The target was a DUF1844 domain-containing protein from Bacteria.

Target sequence: MSGDEKKQDQALFFQLILMFQTAALQQMGKLMNPLTKKVEKDLDQAKFSIDVLGMIQGKTKGNLTEEEKKFLEHVIFELRMNYLDESKEADKKKEEQKTEPEKQKGNQEKEGDKKD

Starting binder sequence: NSPETIASFKEFIKSDYPRAKKRASEYFSPDVVEVIMKVFVKQAKIDLKALKKKLAKEEAAAKNN

Structure prediction before any mutation:
């Protein structure tokens, strides 16, 4: 009885972690959304999903089997790495857009002076 | 029912099942993986039922407007 309940708990734990991993991957554009058939990013939602997994890790510390611990550690590590890469790319795009409008703005002012 | 949305969800589960099984097998023994995959299928059935209920409710609301 204890052994079967233990296997059931491990299976439920796996399913819970997998649900948040799948959500985060979809929200980072790493998996297609099956309802929309599109790859769409929402990095704020992805961060929320990853933060939930981090909270679960903290609250379950010392209470996981070695298999559960390793699985959760690897999932969180992989998601955080992906999130950092996606965040850096988003910040890089904002910086490039900022530079381009300033360059275009300067050219417009110079062009206006010429016409006057 | 929205048959296209339901079909898309079923296709996702079909592709996700072997991926989940492979991932589970990397960390857990075969007898635990068996239980994991039973739980996975049970959850997929619950999610499908909830999706059908949601779509039926949305269709009823749209017809009333």
């Amino acid at each position: 009885m204890s052994g079967d309940e233990k296997k059931q708990d491990q299976a439920l734990f796996f399913q819970l972690i997998l649900m948040f991993q799948t959500a985060a991957l979809q929200q980072m554009g790493k998996l297609m959304n099956p309802l929309t058939k599109k790859v769409e990013k929402d990095l704020d939602q992805a961060k929320f999903s990853i933060d939930v997994l981090g909270m679960i890790q903290g609250k379950t510390k010392g209470n996981l089997t070695e298999e559960e611990k390793k699985f959760l550690e690897h999932v969180i590590f992989e998601l955080r790495m992906n999130y950092l890469d996606e965040s850096k790319e988003a910040d890089k795009k904002k910086e490039e857009q900022k530079t381009e409008p300033e360059k275009q703005k300067g050219n417009q002012e110079k062009e206006g002076d010429k016409k006057d | 029912n929205s048959p296209e949305t339901i079909a898309s969800f079923k296709e996702f589960i079909k592709s996700d099942y072997p991926r989940a099984k492979k991932r589970a097998s990397e960390y857990f023994s075969p007898d635990v993986v068996e239980v994991i995959m039973k739980v996975f299928v049970k959850q997929a059935k619950i999610d499908l039922k909830a999706l059908k209920k949601k779509l039926a409710k949305e269709e009823a609301a749209a017809k009333n407007n």

Every structure and effect on binding described here came from a prediction model and is at best a plausible estimate, since nothing was measured.

The first design made the edit D31N and gave a large predicted loss. D31, on the binder's second helix, had formed a salt bridge with target K7, and with asparagine there the binder could not be placed reliably. The amide keeps roughly the same shape but has no charge, which suggested that the charge mattered.

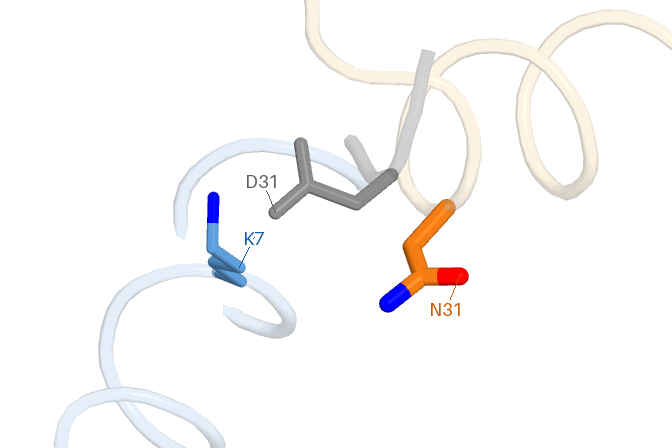
D31N beside target K7, with the old side chain in gray, the new one in orange and the target in blue. Each close-up shows one of several predicted models, with close polar atoms joined by dashes; the text counts only contacts that most of the models share.

With R19Y+Y27D, both on the first helix, predicted affinity was far lower. Binder R19 had only grazed target L31, whereas Y27 had lain against target K70, F71 and H74 and hydrogen-bonded to the histidine. No dependable complex emerged. Losing the ring was the likelier cause, though the edits were not separated.

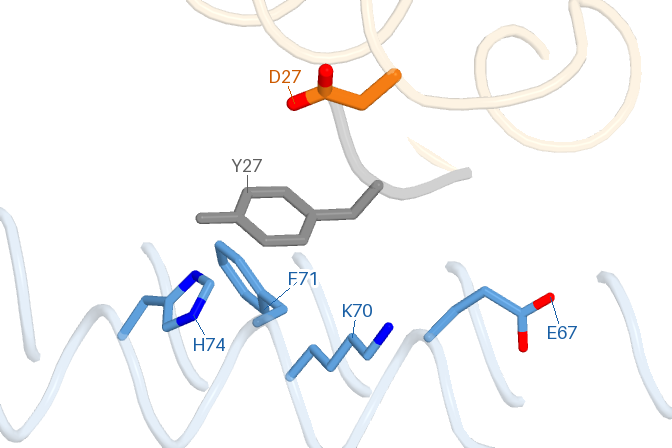
Y27D with target E67, K70, F71 and H74.

V35Y, on the second helix, underperformed badly in silico. The valine had fitted against target K7 and A11, and the variant had no clear binding mode. Where a helix faces an alanine at close range, there is probably too little room for a tyrosine.

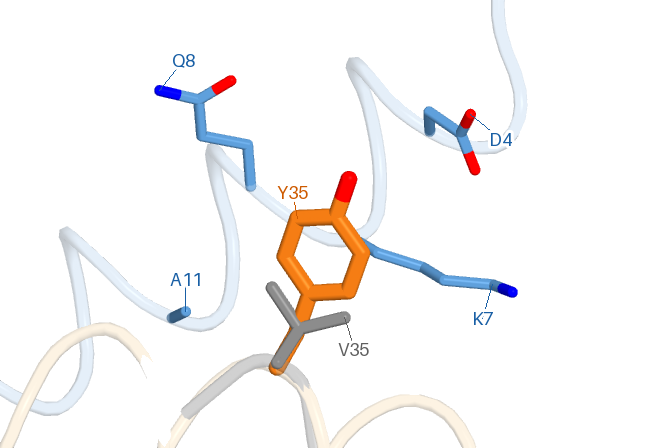
V35Y with target D4, K7, Q8 and A11.

The predicted effect of V32I+I36T was strongly negative. On the second helix, V32 had met target Q10, while I36 had covered target A11 and F14. One edit added bulk and the other put a hydroxyl into a hydrophobic contact. Either might explain why the docking became uncertain.

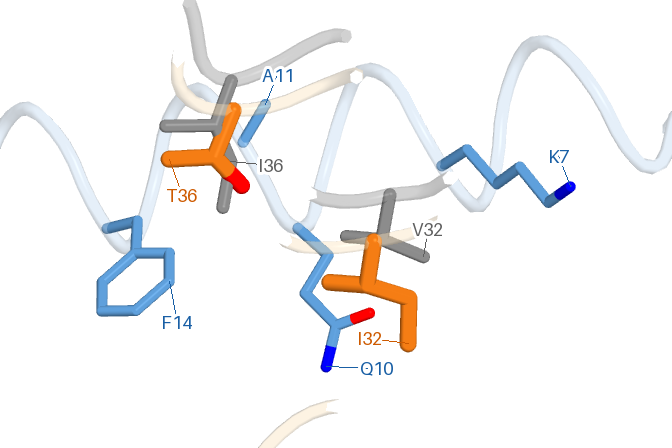
V32I+I36T with target K7, Q10, A11 and F14.

Y27F left predicted affinity essentially unchanged. Phenylalanine kept the packing against target K70, F71 and H74 and gave up the hydrogen bond to H74, so the ring appeared to matter and the hydroxyl to be dispensable. The edit was not adopted, and the starting sequence remained the working design.

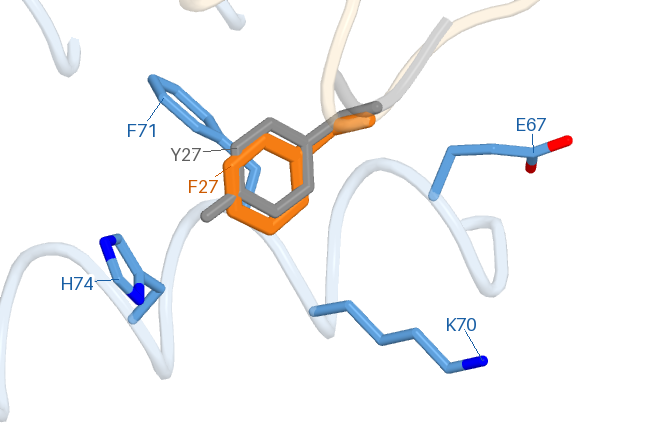
Y27F with target E67, K70, F71 and H74.

The modelled interface deteriorated sharply with F28Y. From the loop between the binder's helices, F28 had nestled among target Q10, F14, E67, E68 and F71. The tyrosine variant yielded no trustworthy complex, perhaps because so enclosed a site could neither fit a hydroxyl nor repay the cost of stripping its water.

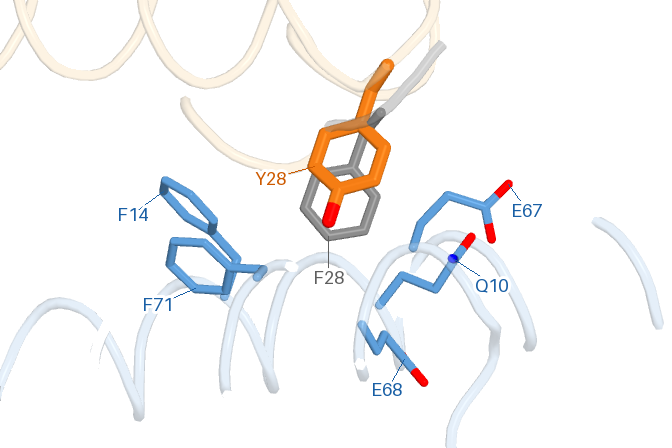
F28Y among target Q10, F14, E67, E68 and F71.

F12Y+I36V brought a large predicted loss. F12, on the first helix, had rested on target loop residue P34, and binder I36 on target A11 and F14. The new contacts could not be read with confidence. Valine may have left a gap, but the added hydroxyl at position 12 could also have been responsible.

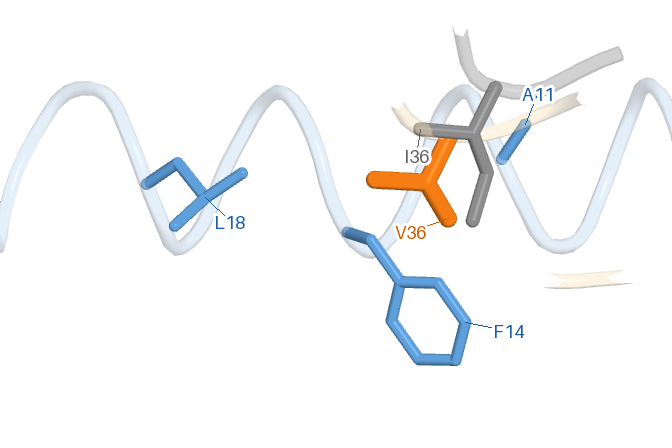
I36V with target A11, F14 and L18.

Predicted affinity fell steeply with L51Q. This leucine, far along the second helix, had touched L35 in a target loop, and without it the binder found no convincing position. A polar amide was presumably a poor partner for that hydrophobic side chain.

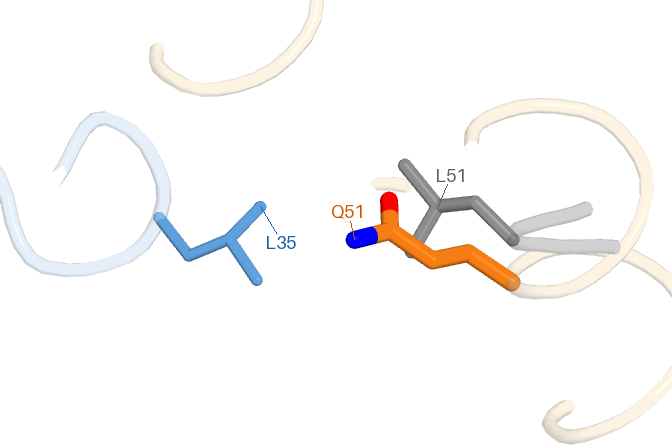
L51Q beside target L35.

D16Q, on the first helix, produced a large predicted gain. The aspartate had made no consistent target contact, and the glutamine only brushed target L31. Nearby, however, binder F9 now packed against target L35, and binder F12 against target L31. Removing a charge may have let the helix settle closer to this hydrophobic loop. The D16Q variant became the working design.

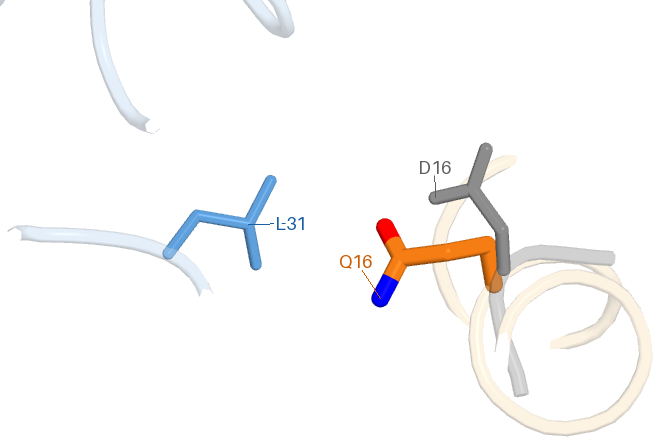
D16Q beside target L31.

Adding P3K underperformed the new working design by a wide margin in silico. Neither residue at this position, near the start of the first helix, made lasting contact with the target. Binder F9 nevertheless lost target L35, and binder V35 lost target K7. The contacts did not explain how the edit acted at such a distance.

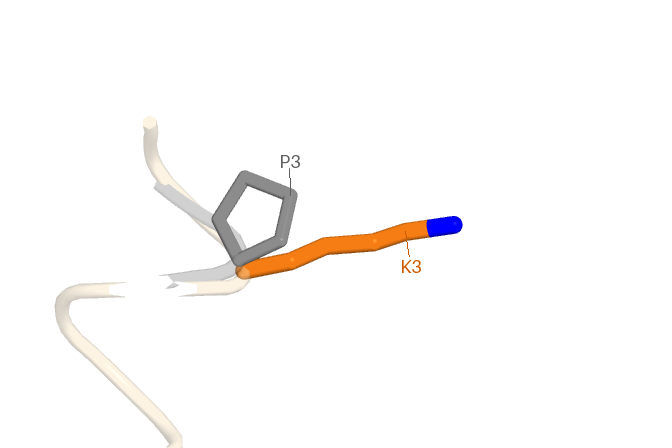
P3K, with no target residue near enough to be drawn.

For A24F+Y27S, the predicted effect was heavily negative. A24, on the first helix, had sat directly against target F14, and binder Y27 against target K70, F71 and H74. The variant could not be docked with any certainty. Crowding at position 24 and loss of the ring at 27 were both plausible causes.

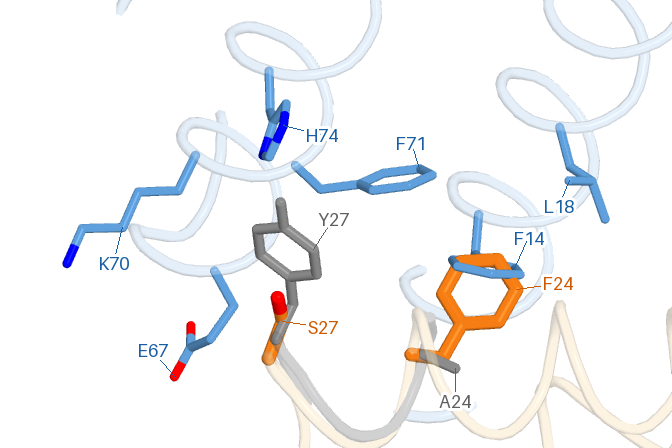
A24F+Y27S with target F14, L18, E67, K70, F71 and H74.

F40I, on the second helix, made no appreciable difference in silico. Phenylalanine had contacted target L18, and isoleucine reached both L18 and target F14, while binder D31 stopped packing against target K7. The position seemed content with a nonaromatic hydrophobic residue, but the working design kept F40.

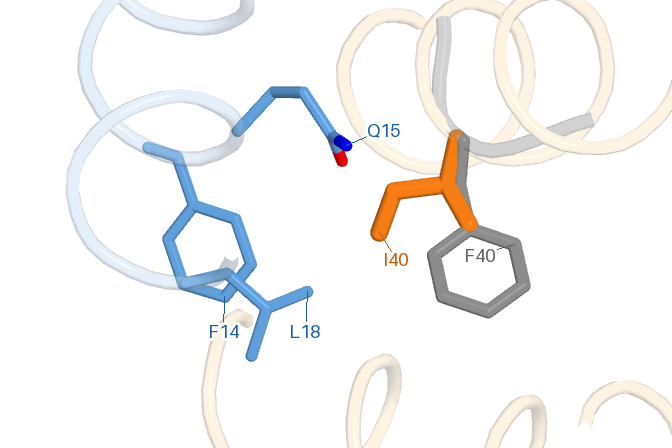
F40I with target F14, Q15 and L18.

A20K+R23M made the modelled interface deteriorate markedly. On the first helix, A20 had lightly touched target F14 and L18, and the lysine now lay against L18. Methionine kept binder R23's contact with target F71 but not its salt bridge to target E78. Elsewhere, binder F9 parted from target L35, and binder Q43 from target Q15. A charge pushed against a hydrophobic patch was a reasonable suspect, though neither edit was tried alone.

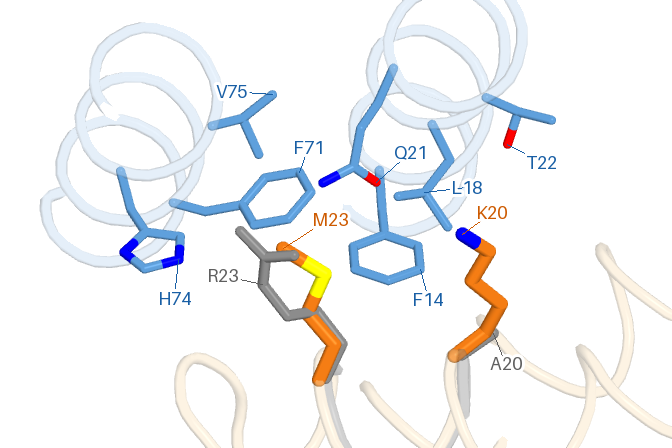
A20K+R23M with target F14, L18, Q21, T22, F71, H74 and V75.

Predicted affinity was much lower for S8F+Y27R. S8, on the first helix, had only skimmed target P34 in the working design, while binder Y27 had packed beside target K70, F71 and H74. No reliable arrangement was found. Arginine both removed the ring and brought a positive charge toward a lysine, although the bulk at position 8 may have contributed.

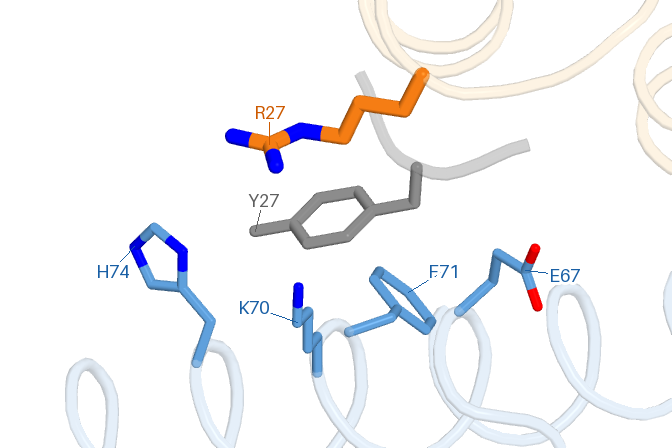
Y27R with target E67, K70, F71 and H74.

S8W+Q43L resulted in a large predicted loss. The tryptophan reached target M32 and K37, and the leucine, on the second helix, kept the glutamine's contact with target Q15. That target residue also gained packing from binder F40 and a hydrogen bond from the backbone of binder I36. In exchange, binder F12, D31 and V35 lost their packing with target L31, K7 and A11, respectively. The new contacts apparently did not repay the disturbance to the old ones.

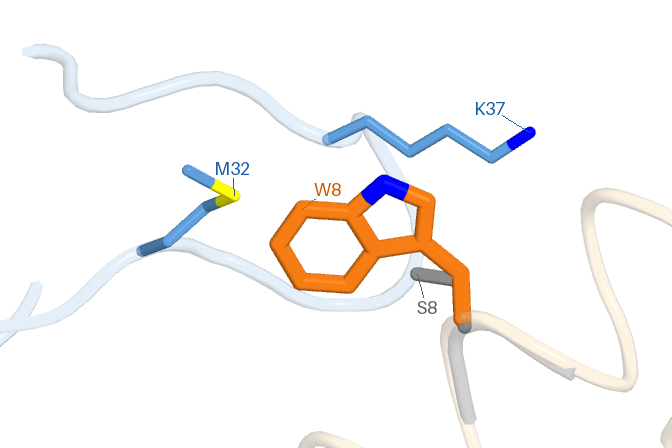
S8W with target M32 and K37.

With R23L+Y27F, the modelled interface improved. Leucine gave up the salt bridge to target E78 but packed against target F14 as well as F71, and binder F27 kept the ring against target K70, F71 and H74. Binder R19 gained hydrogen bonds to target Q21 and T22, while the loop contacts that had arrived with D16Q disappeared. Since Y27F alone had been neutral in the starting sequence, the leucine's fit to the two aromatic rings was the likelier source of the gain, though R23L was never isolated. Both edits were carried forward.

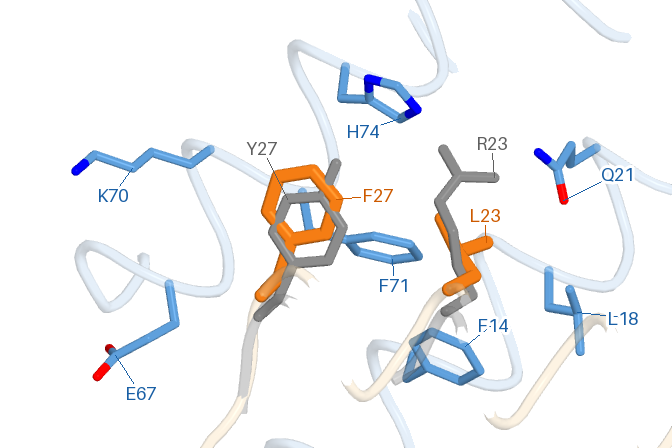
R23L+Y27F with target F14, L18, Q21, E67, K70, F71 and H74.

The best design overall was therefore D16Q+R23L+Y27F, which far outperformed the start in silico and had a confidently predicted interface.

Final binder sequence: NSPETIASFKEFIKSQYPRAKKLASEFFSPDVVEVIMKVFVKQAKIDLKALKKKLAKEEAAAKNN

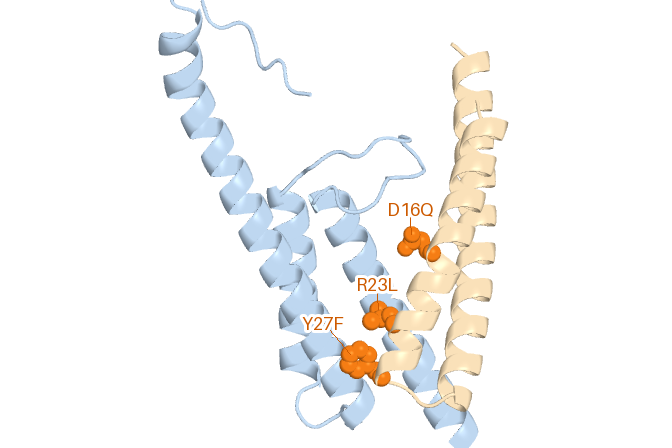
The whole final complex, with the target in pale blue, the binder in pale orange and the side chains of D16Q+R23L+Y27F as orange spheres.

Taken together, the predictions favored a closely fitted hydrophobic surface over target A11, F14, L18 and F71. On the binder, that meant phenylalanine at 28, phenylalanine or tyrosine at 27, leucine at 23, and phenylalanine or isoleucine at 40. Compact binder residues A24, V32, V35, I36 and V39 completed the surface, though of these only V35 was edited alone. At one edge, the predictions favored binder D31 opposite target K7. Toward the target loop carrying L31, P34 and L35, they preferred neutral glutamine to aspartate at binder position 16, with binder F12 and L51 supplying hydrophobic contact. The final model also paired binder E4 with target K37, binder S8 with the backbone of target P34, and binder R19 with target Q21 and T22.

Single edits argued against a hydroxyl on the ring at binder position 28, a large side chain at 35, a neutral amide at 31, a polar residue at 51 and, for unclear reasons, lysine at 3. Paired edits argued less firmly against removing the ring at 27, enlarging 8 or 24, shrinking 36 or placing a charge at 20. New contacts were no guarantee of a predicted gain, and the snug fit around the target's aromatic residues appeared to be the feature most worth preserving.